# Changing an antibody Fv against YebG

The target is YebG protein: MGVKALYYSERDGLDMALKNPDKMLFSSKAEADARDKVLELSEEITTFLQRKVGGLSEELAEQCALAIAEEKDLFTKAMKKPELLNETVEAE

The starting Fv, numbered sequentially along each chain: VH: EVQLVQSGAEVKKPGESLKISCKGSGYTLKFRQFGWVRQMPGKGLEWMGIIILDIDYIRYSPSFQGQVTISADKSITTAYLQWSSLKASDTAMYYCARNRDGIPFAYWGQGTLVTVSS VL: DIVMTQTPLSSPVTLGQPASISCRSSQSLYFKFRSSFLSWLQQRPGQPPRLLIYDASRRASGVPDRFSGSGAGTDFTLKISRVEAEDVGVYYCMQTLSIAQTFGGGTKVEIK

Predicted structure:
């Protein structure tokens, strides 16, 4: 039996990663690092939204922030071509 | 479609051993997991433990640690719940369940009734 | 362990009237960037449990609109806007924050 290494973002935590291994438990450090960076960006977007939008709850700001951060490449492209955000994809 | 099919009802005497099974099908995820839940007659639900086949991970509820054994056969995507020596207090319905894409306990087996009486 | 306290133990309801079930956890079920990790299960007589609500307020597939979940942190509510005969059964809340998940004691909904 050889050595096996699994990686997770400490922003998710081990218990959460073990509960959701398909999305939060990775076989490479690079994948885990990429997830950690998405969550870090989510923290910054949360703070930004709460500063700019009065009355926005922390929970709702966090949900919006994660949705944006998970699509950061799309949002970057959409700065030049806004219609890309709402391009038709399979329902949802 | 995802299905969890459990082994049939068991009638046993105290002191006997028993191994019941839960076979999963329709798994499309890279990690196959099974949870076990006990429901004593007329009572609520109790989480017993979880097994994640693909990483050989088992976690027991503190109440069930040392009382049962959770195991699996990865080649047939089947989880097991096992007693070395049954007690009358083990009489209960036993369910297996699993998550779907982070949705906890989205799928449930039909249950296995275990009756232990002298 | 996260203790889940569920009230009432029994909820007899007139057909077509609303029902409301409360669940309280011993610690916050909120997880950053997510919602609160609270689920509601329904167990009809003689059947296995069925998932109704996850993440405090999201309906599982095939669950009618008359079921709604609300709450965050430590206090949660399941509402049935208009109880139908098929809604008879026992309802459980369940915390799913920890891998060692725990259930509330159950609330029996019955038609009076």

All structures and binding outcomes here are computed predictions, not laboratory measurements.

## VH p.Phe31Trp + VL p.Tyr30Asn + VL p.Lys32His

Would these three changes disrupt binding to YebG? Yes, predicted binding weakens, and the starting design remains the baseline.

In that design, VH Phe31 in CDR-H1 rests against target Pro21, Asp22 and Leu25. In CDR-L1, VL Tyr30 hydrogen-bonds to target Glu62, and VL Lys32 forms a salt bridge with target Glu43. The variant cannot be placed reliably, so the cause is uncertain, though shorter, largely neutral side chains may suit these glutamates less well.

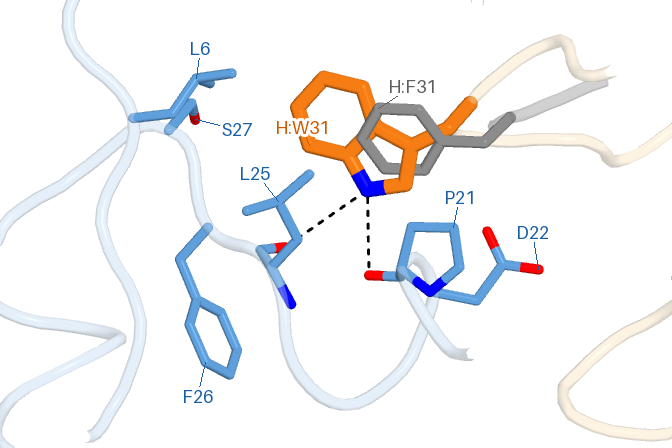
VH p.Phe31Trp near target Pro21, Asp22 and Leu25, with the old side chain gray, the new one orange and target residues blue. These views use one predicted model apiece and draw its polar contacts as dashes; a bond that most other predictions lack is treated as absent in the text.

## VL p.Arg34Ser

Is VL p.Arg34Ser likely to make the binder stickier? No, predicted binding is about the same, and the baseline stands.

VL Arg34 in CDR-L1 sits close to another positive charge, target Arg35. Serine removes that pairing and makes a backbone hydrogen bond to target Gln63. Relieving the repulsion is apparently not enough.

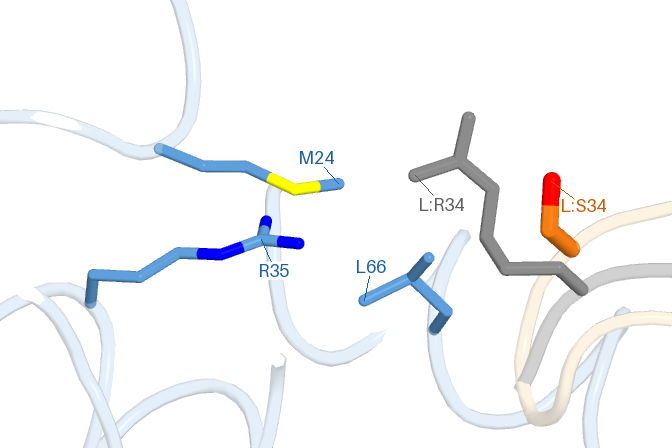
VL p.Arg34Ser beside target Met24, Arg35 and Leu66.

## VL p.Phe31Gly

Is binding lower or higher after VL p.Phe31Gly? It is predicted to be lower, so phenylalanine stays.

This CDR-L1 ring lies against target Asp12 and Met16, whereas glycine only grazes target Glu62. Contacts appear elsewhere, but they probably cannot make up for the missing ring, and glycine may also loosen the loop.

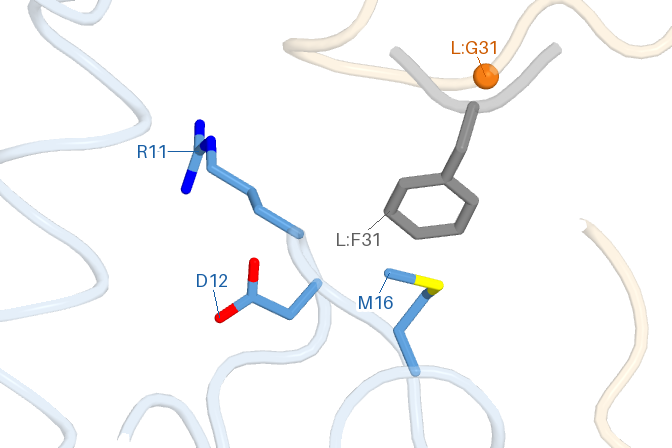
VL p.Phe31Gly with target Arg11, Asp12 and Met16.

## VL p.Ser35Asp + VL p.Phe37Ile + VL p.Leu97Asp

True or false: this combination would boost affinity. False; computed affinity goes down, and the changes are dropped.

VL Phe37 normally leans on target Met16, while VL Ser35 and Leu97 only brush YebG. No dependable structure emerges for the new complex. Losing the ring or adding two negative charges against an acidic target could each contribute.

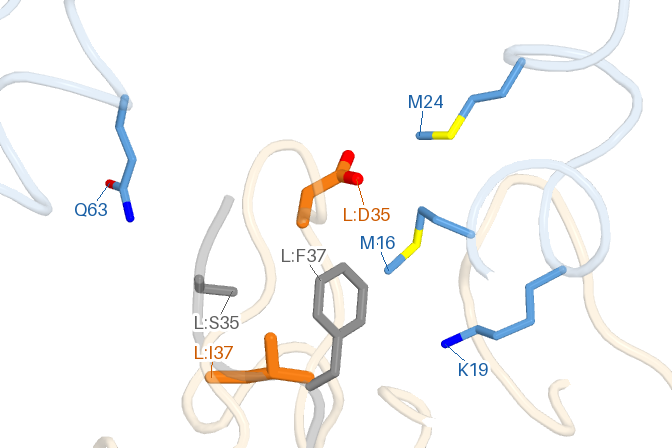
VL p.Ser35Asp + VL p.Phe37Ile laid onto the baseline's pose, with target Met16, Lys19, Met24 and Gln63.

## VL p.Arg34Tyr

Would VL p.Arg34Tyr disrupt binding? No, it enhances predicted binding and becomes the baseline.

Like serine, tyrosine removes the positive charge beside target Arg35. It also hydrogen-bonds to target Asp12 and Arg35 and settles against Met24 and Leu66, although neighboring VL Phe33 loses a backbone hydrogen bond to target Glu62. Since serine makes little difference, the gain probably comes from what tyrosine adds: a ring for the hydrophobic surface and a hydroxyl for its polar rim.

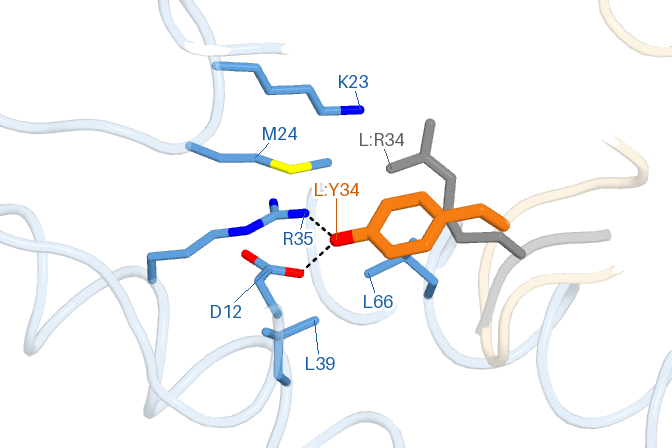
VL p.Arg34Tyr among target Asp12, Met24, Arg35 and Leu66.

## VH p.Phe31Ala + VL p.Phe33Ser + VL p.Leu97Ser

Are these smaller side chains likely to make the binder stickier? No, it is predicted to be far less sticky, and none is kept.

This step removes two well-connected rings. VH Phe31 covers target Pro21, Asp22 and Leu25, while VL Phe33 in CDR-L1 spans target Ser42, Glu43, Glu62 and Leu66. VL Leu97 is peripheral. Lost aromatic packing is a plausible cause, but the variant's position is uncertain and no single change can be blamed.

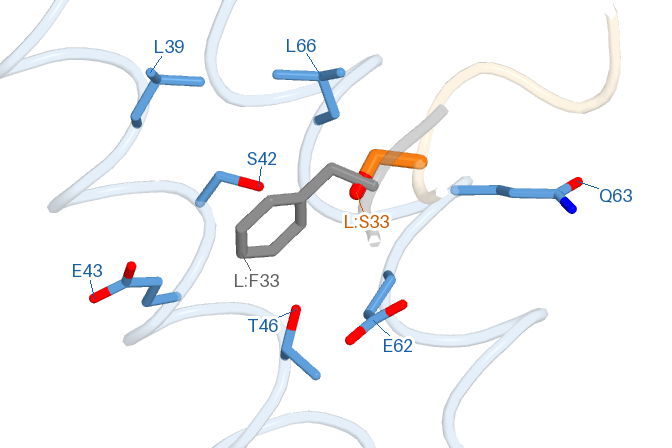
VL p.Phe33Ser facing target Ser42, Glu43, Glu62 and Leu66.

## VH p.Ile55Trp + VL p.Lys32Arg + VL p.Phe33Tyr

Is binding lower or higher with these larger side chains? Lower, by prediction, so the baseline holds.

Locally, little seems amiss. VH Trp55 in CDR-H2 adds target Leu18 to isoleucine's contacts with Leu6 and Leu25. VL Arg32 gains a salt bridge to target Glu62, and VL Tyr33 keeps phenylalanine's partners. However, VH Phe31 loses its packing and backbone hydrogen bond with target Asp22, suggesting that added bulk shifts the fit elsewhere.

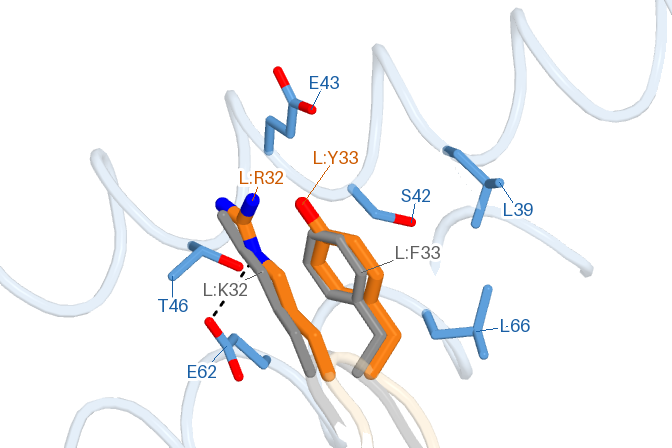
VL p.Phe33Tyr + VL p.Lys32Arg near target Ser42, Glu43, Glu62 and Leu66.

## VH p.Leu29Ser + VH p.Phe31Tyr + VL p.Ile99Leu

True or false: this trio would raise affinity. True, modelled affinity goes up, and all three changes join the baseline.

VH Ser29 in CDR-H1 replaces leucine's nonpolar contact with target Asp22 by a hydrogen bond, a natural match for a carboxylate. VH Tyr31 keeps the ring's packing but loses the backbone bond to that aspartate. In CDR-L3, VL Leu99 retains target Leu18 and adds packing and a backbone hydrogen bond to Asp15. VH Gln33 also gains a bond to the target's Leu18 backbone. The individual contributions cannot be separated.

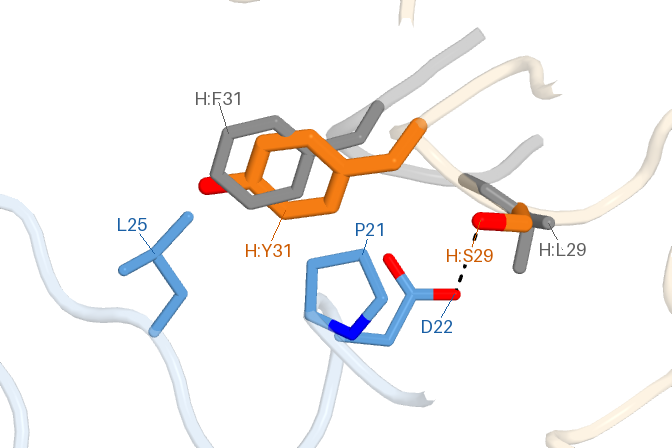
VH p.Phe31Tyr + VH p.Leu29Ser with target Pro21, Asp22 and Leu25.

## VH p.Ile52Thr + VH p.Ile55Val + VL p.Ser35Asp

Would these changes disrupt binding? Yes, binding is expected to weaken, and they are left behind.

In CDR-H2, VH Ile52 touches target Leu18, a hydrophobic contact that the smaller, more polar threonine loses. VH Val55 still reaches target Leu6, and VL Asp35, like serine, only skims target Gln63. The salt bridge from VH Arg59 to target Asp15 also disappears, so several losses may add up.

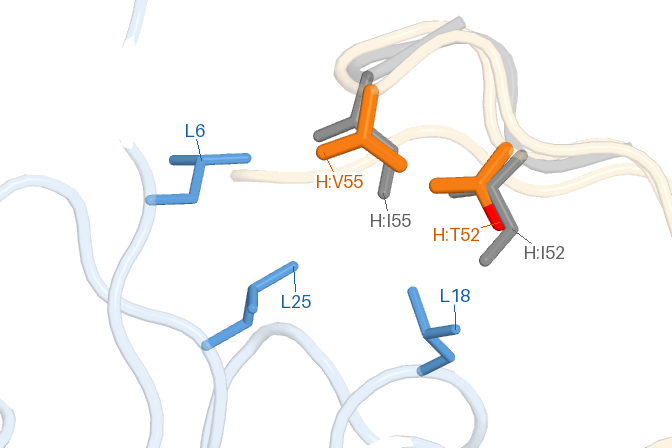
VH p.Ile55Val + VH p.Ile52Thr beside target Leu6, Leu18 and Leu25.

## VL p.Tyr30Lys + VL p.Phe37Trp + VL p.Leu97Asp

Is this set likely to make the binder stickier? No, predicted binding falls sharply, and the baseline is retained.

VL Lys30 trades tyrosine's hydrogen bond to target Glu62 for a salt bridge, VL Trp37 stays on target Met16, and VL Asp97 gains a backbone bond to target Lys19. A few contacts vanish elsewhere, including VH Gln33's bond to target Leu18, but the contacts do not explain so large a drop.

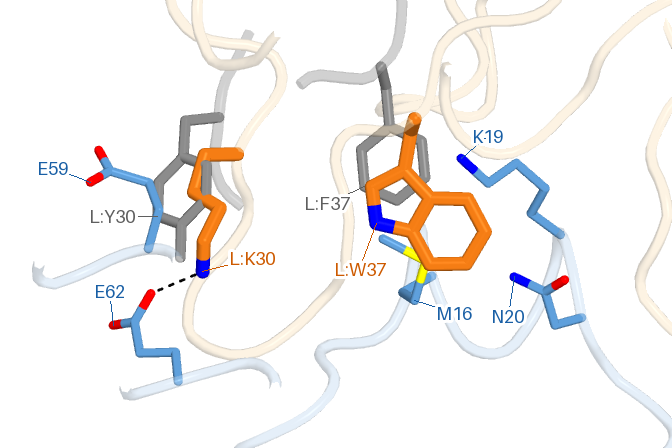
VL p.Tyr30Lys + VL p.Phe37Trp with target Met16, Lys19, Glu59 and Glu62.

## VL p.Ser98Thr

Is binding lower or higher after VL p.Ser98Thr? Neither; the prediction is essentially the same, so serine stays.

Both side chains sit at the fringe of the CDR-L3 contact, scarcely reaching target Asp15. Threonine's extra methyl group seems to have little to work with.

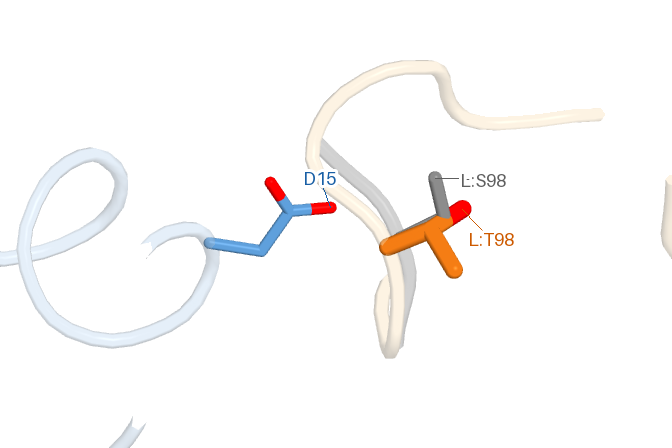
VL p.Ser98Thr next to target Asp15.

## VH p.Gln33Val + VL p.Phe31His + VL p.Leu97Ile

True or false: these changes would boost affinity. False; computed affinity drops steeply, and all are discarded.

VH Val33 in CDR-H1 exchanges glutamine's bond to the target's Leu18 backbone for contact with target Pro21. VL His31 keeps target Asp12 and Met16 and adds a bond to the Asp12 backbone, while VL Ile97 remains marginal. Histidine may be too polar a partner for methionine, but the contacts leave the size of the loss unexplained.

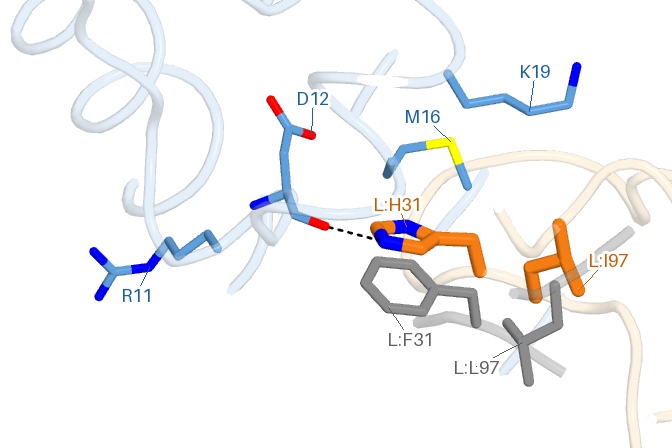
VL p.Phe31His + VL p.Leu97Ile near target Asp12, Met16 and Lys19.

## VH p.Gln33Val

Would VH p.Gln33Val alone disrupt binding? No, modelled binding looks undisturbed, and the baseline keeps glutamine.

Valine again loses the bond to target Leu18, this time only grazing Pro21. That bond appears dispensable, which points to the VL changes, or their combination with valine, as the source of the previous step's decline.

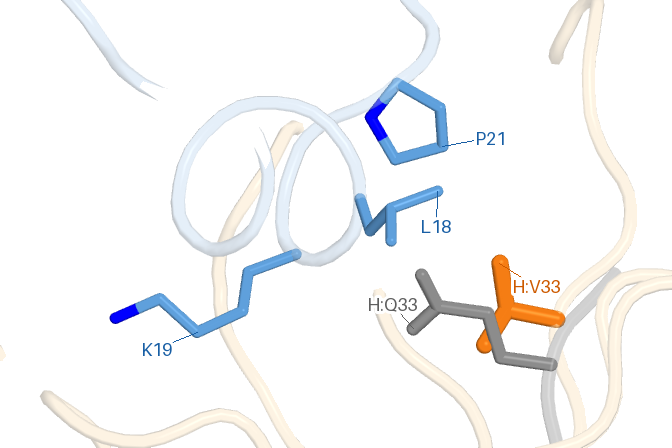
VH p.Gln33Val with target Leu18, Lys19 and Pro21.

## VH p.Gln33Val + VH p.Leu53Pro + VL p.Phe37Leu

Is this combination likely to make the binder stickier? No, it is expected to be less sticky and is not adopted.

VH Val33, neutral alone, meets target Pro21. VL Leu37 retains little of phenylalanine's contact with target Met16, and both VH Arg59 and VL Leu99 lose bonds to target Asp15. Neither residue at VH position 53 consistently touches YebG, though proline could reshape CDR-H2.

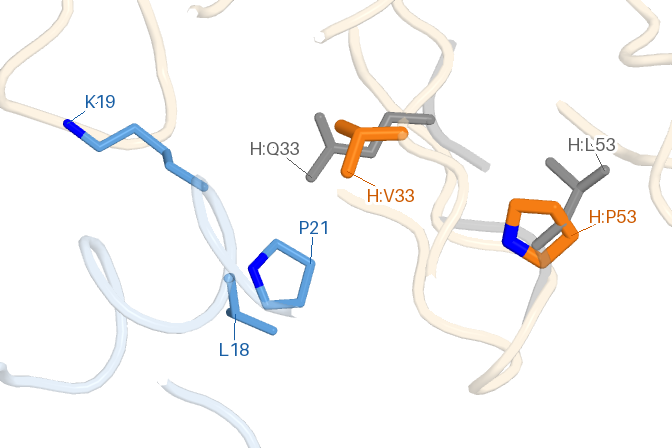
VH p.Gln33Val + VH p.Leu53Pro with target Leu18, Lys19 and Pro21.

## VH p.Pro104Gly + VL p.Phe37Gln + VL p.Thr96Asp

Is binding lower or higher after these three changes? It is predicted to be higher, and this becomes the baseline.

VL Asp96 in CDR-L3 keeps threonine's backbone hydrogen bond to target Lys19 and adds a salt bridge. In CDR-H3, VH Gly104 just reaches that lysine, where proline has no stable contact, and VH Gly102 gains a backbone bond to it. VL Gln37 largely lets go of target Met16, so a ring is not essential there. Better pairing with Lys19 is an attractive explanation, although no change is tested alone.

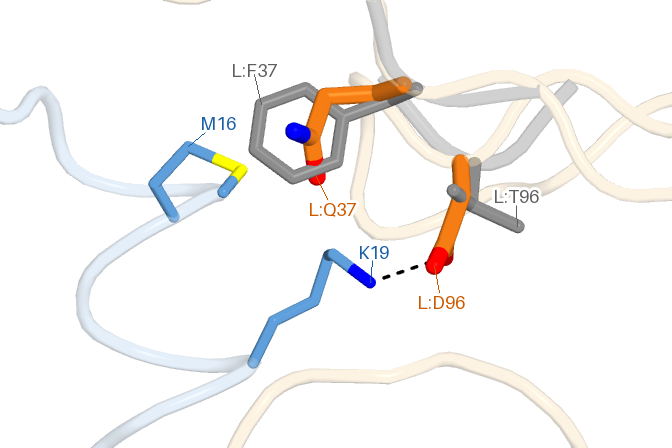
VL p.Thr96Asp + VL p.Phe37Gln beside target Met16 and Lys19.

## VH p.Gly102Leu

True or false: VH p.Gly102Leu would boost affinity. False; predicted affinity stays level, and glycine remains.

Leucine gains packing against target Asn20 and Met24, but backbone bonds to target Lys19 disappear both here and at VL Asp96. The gains and losses seem to cancel.

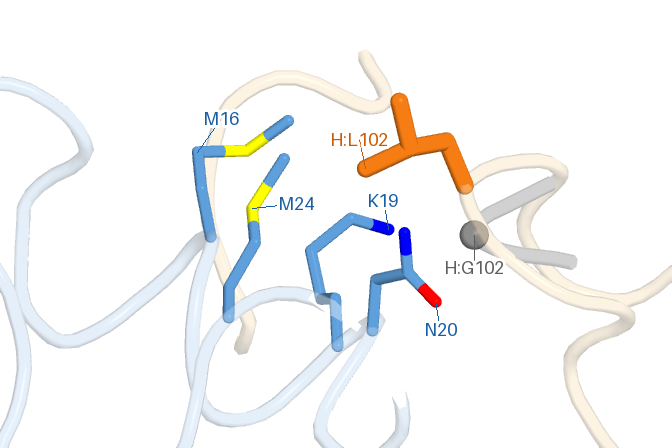
VH p.Gly102Leu among target Met16, Lys19, Asn20 and Met24.

## VH p.Lys30Arg + VL p.Tyr30Asn + VL p.Asp96Tyr

Would this set disrupt binding? Yes, computed binding weakens, leaving the baseline in place.

VH Arg30 in CDR-H1 keeps lysine's backbone bond to target Asp22 and adds a salt bridge and another hydrogen bond. However, VL Asn30 loses tyrosine's hold on target Glu62 and hardly reaches Glu59, while VL Tyr96 gives up the salt bridge to target Lys19. Those losses probably outweigh the gain.

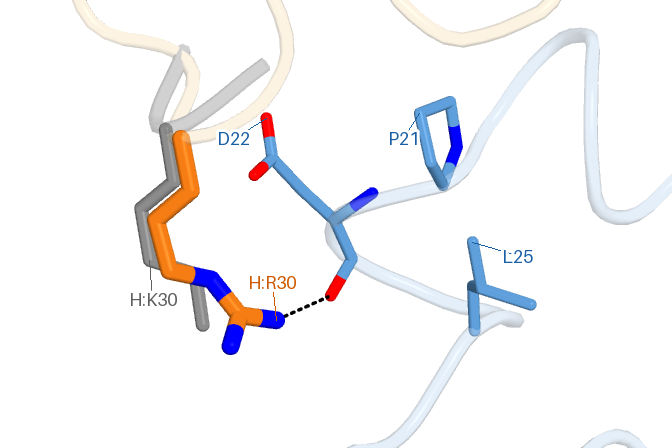
VH p.Lys30Arg near target Pro21, Asp22 and Leu25.

## What YebG wants from a binder

The best design, predicted to bind far better than the starting Fv, carries VH p.Leu29Ser + VH p.Phe31Tyr + VH p.Pro104Gly + VL p.Arg34Tyr + VL p.Phe37Gln + VL p.Thr96Asp + VL p.Ile99Leu.

Its sequence: VH: EVQLVQSGAEVKKPGESLKISCKGSGYTSKYRQFGWVRQMPGKGLEWMGIIILDIDYIRYSPSFQGQVTISADKSITTAYLQWSSLKASDTAMYYCARNRDGIGFAYWGQGTLVTVSS VL: DIVMTQTPLSSPVTLGQPASISCRSSQSLYFKFYSSQLSWLQQRPGQPPRLLIYDASRRASGVPDRFSGSGAGTDFTLKISRVEAEDVGVYYCMQDLSLAQTFGGGTKVEIK

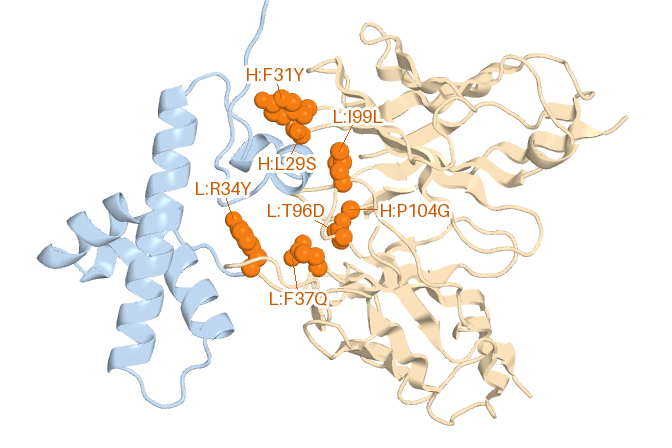
The final complex, with YebG pale blue, the binder pale orange and side chains that differ from the start as orange spheres.

The predictions favor an aromatic CDR-L1. Single changes give the clearest support to VL Tyr34, which packs against target Met24 and Leu66 while bonding to Arg35, and to VL Phe31 over target Asp12 and Met16. Combined changes suggest keeping VL Tyr30 at target Glu59 and Glu62, and VL Phe33 across target Leu39, Ser42, Glu43 and Leu66.

Along the target stretch from Asp15 to Leu25, they favor polar partners for the charges: VH Arg59 for Asp15, VL Asp96 for Lys19 and VH Ser29 for Asp22. Hydrophobic packing fills the gaps, with VH Ile52, VH Tyr57 and VL Leu99 around target Leu18, and VH Tyr31 on target Pro21 and Leu25.

The predictions argue against shrinking the main contact rings. Aspartate at VL position 35 or 97 also deserves caution, though it appears only in combinations. An extra salt bridge is no guarantee either: several variants gain one, lose contacts elsewhere and are predicted to bind less well.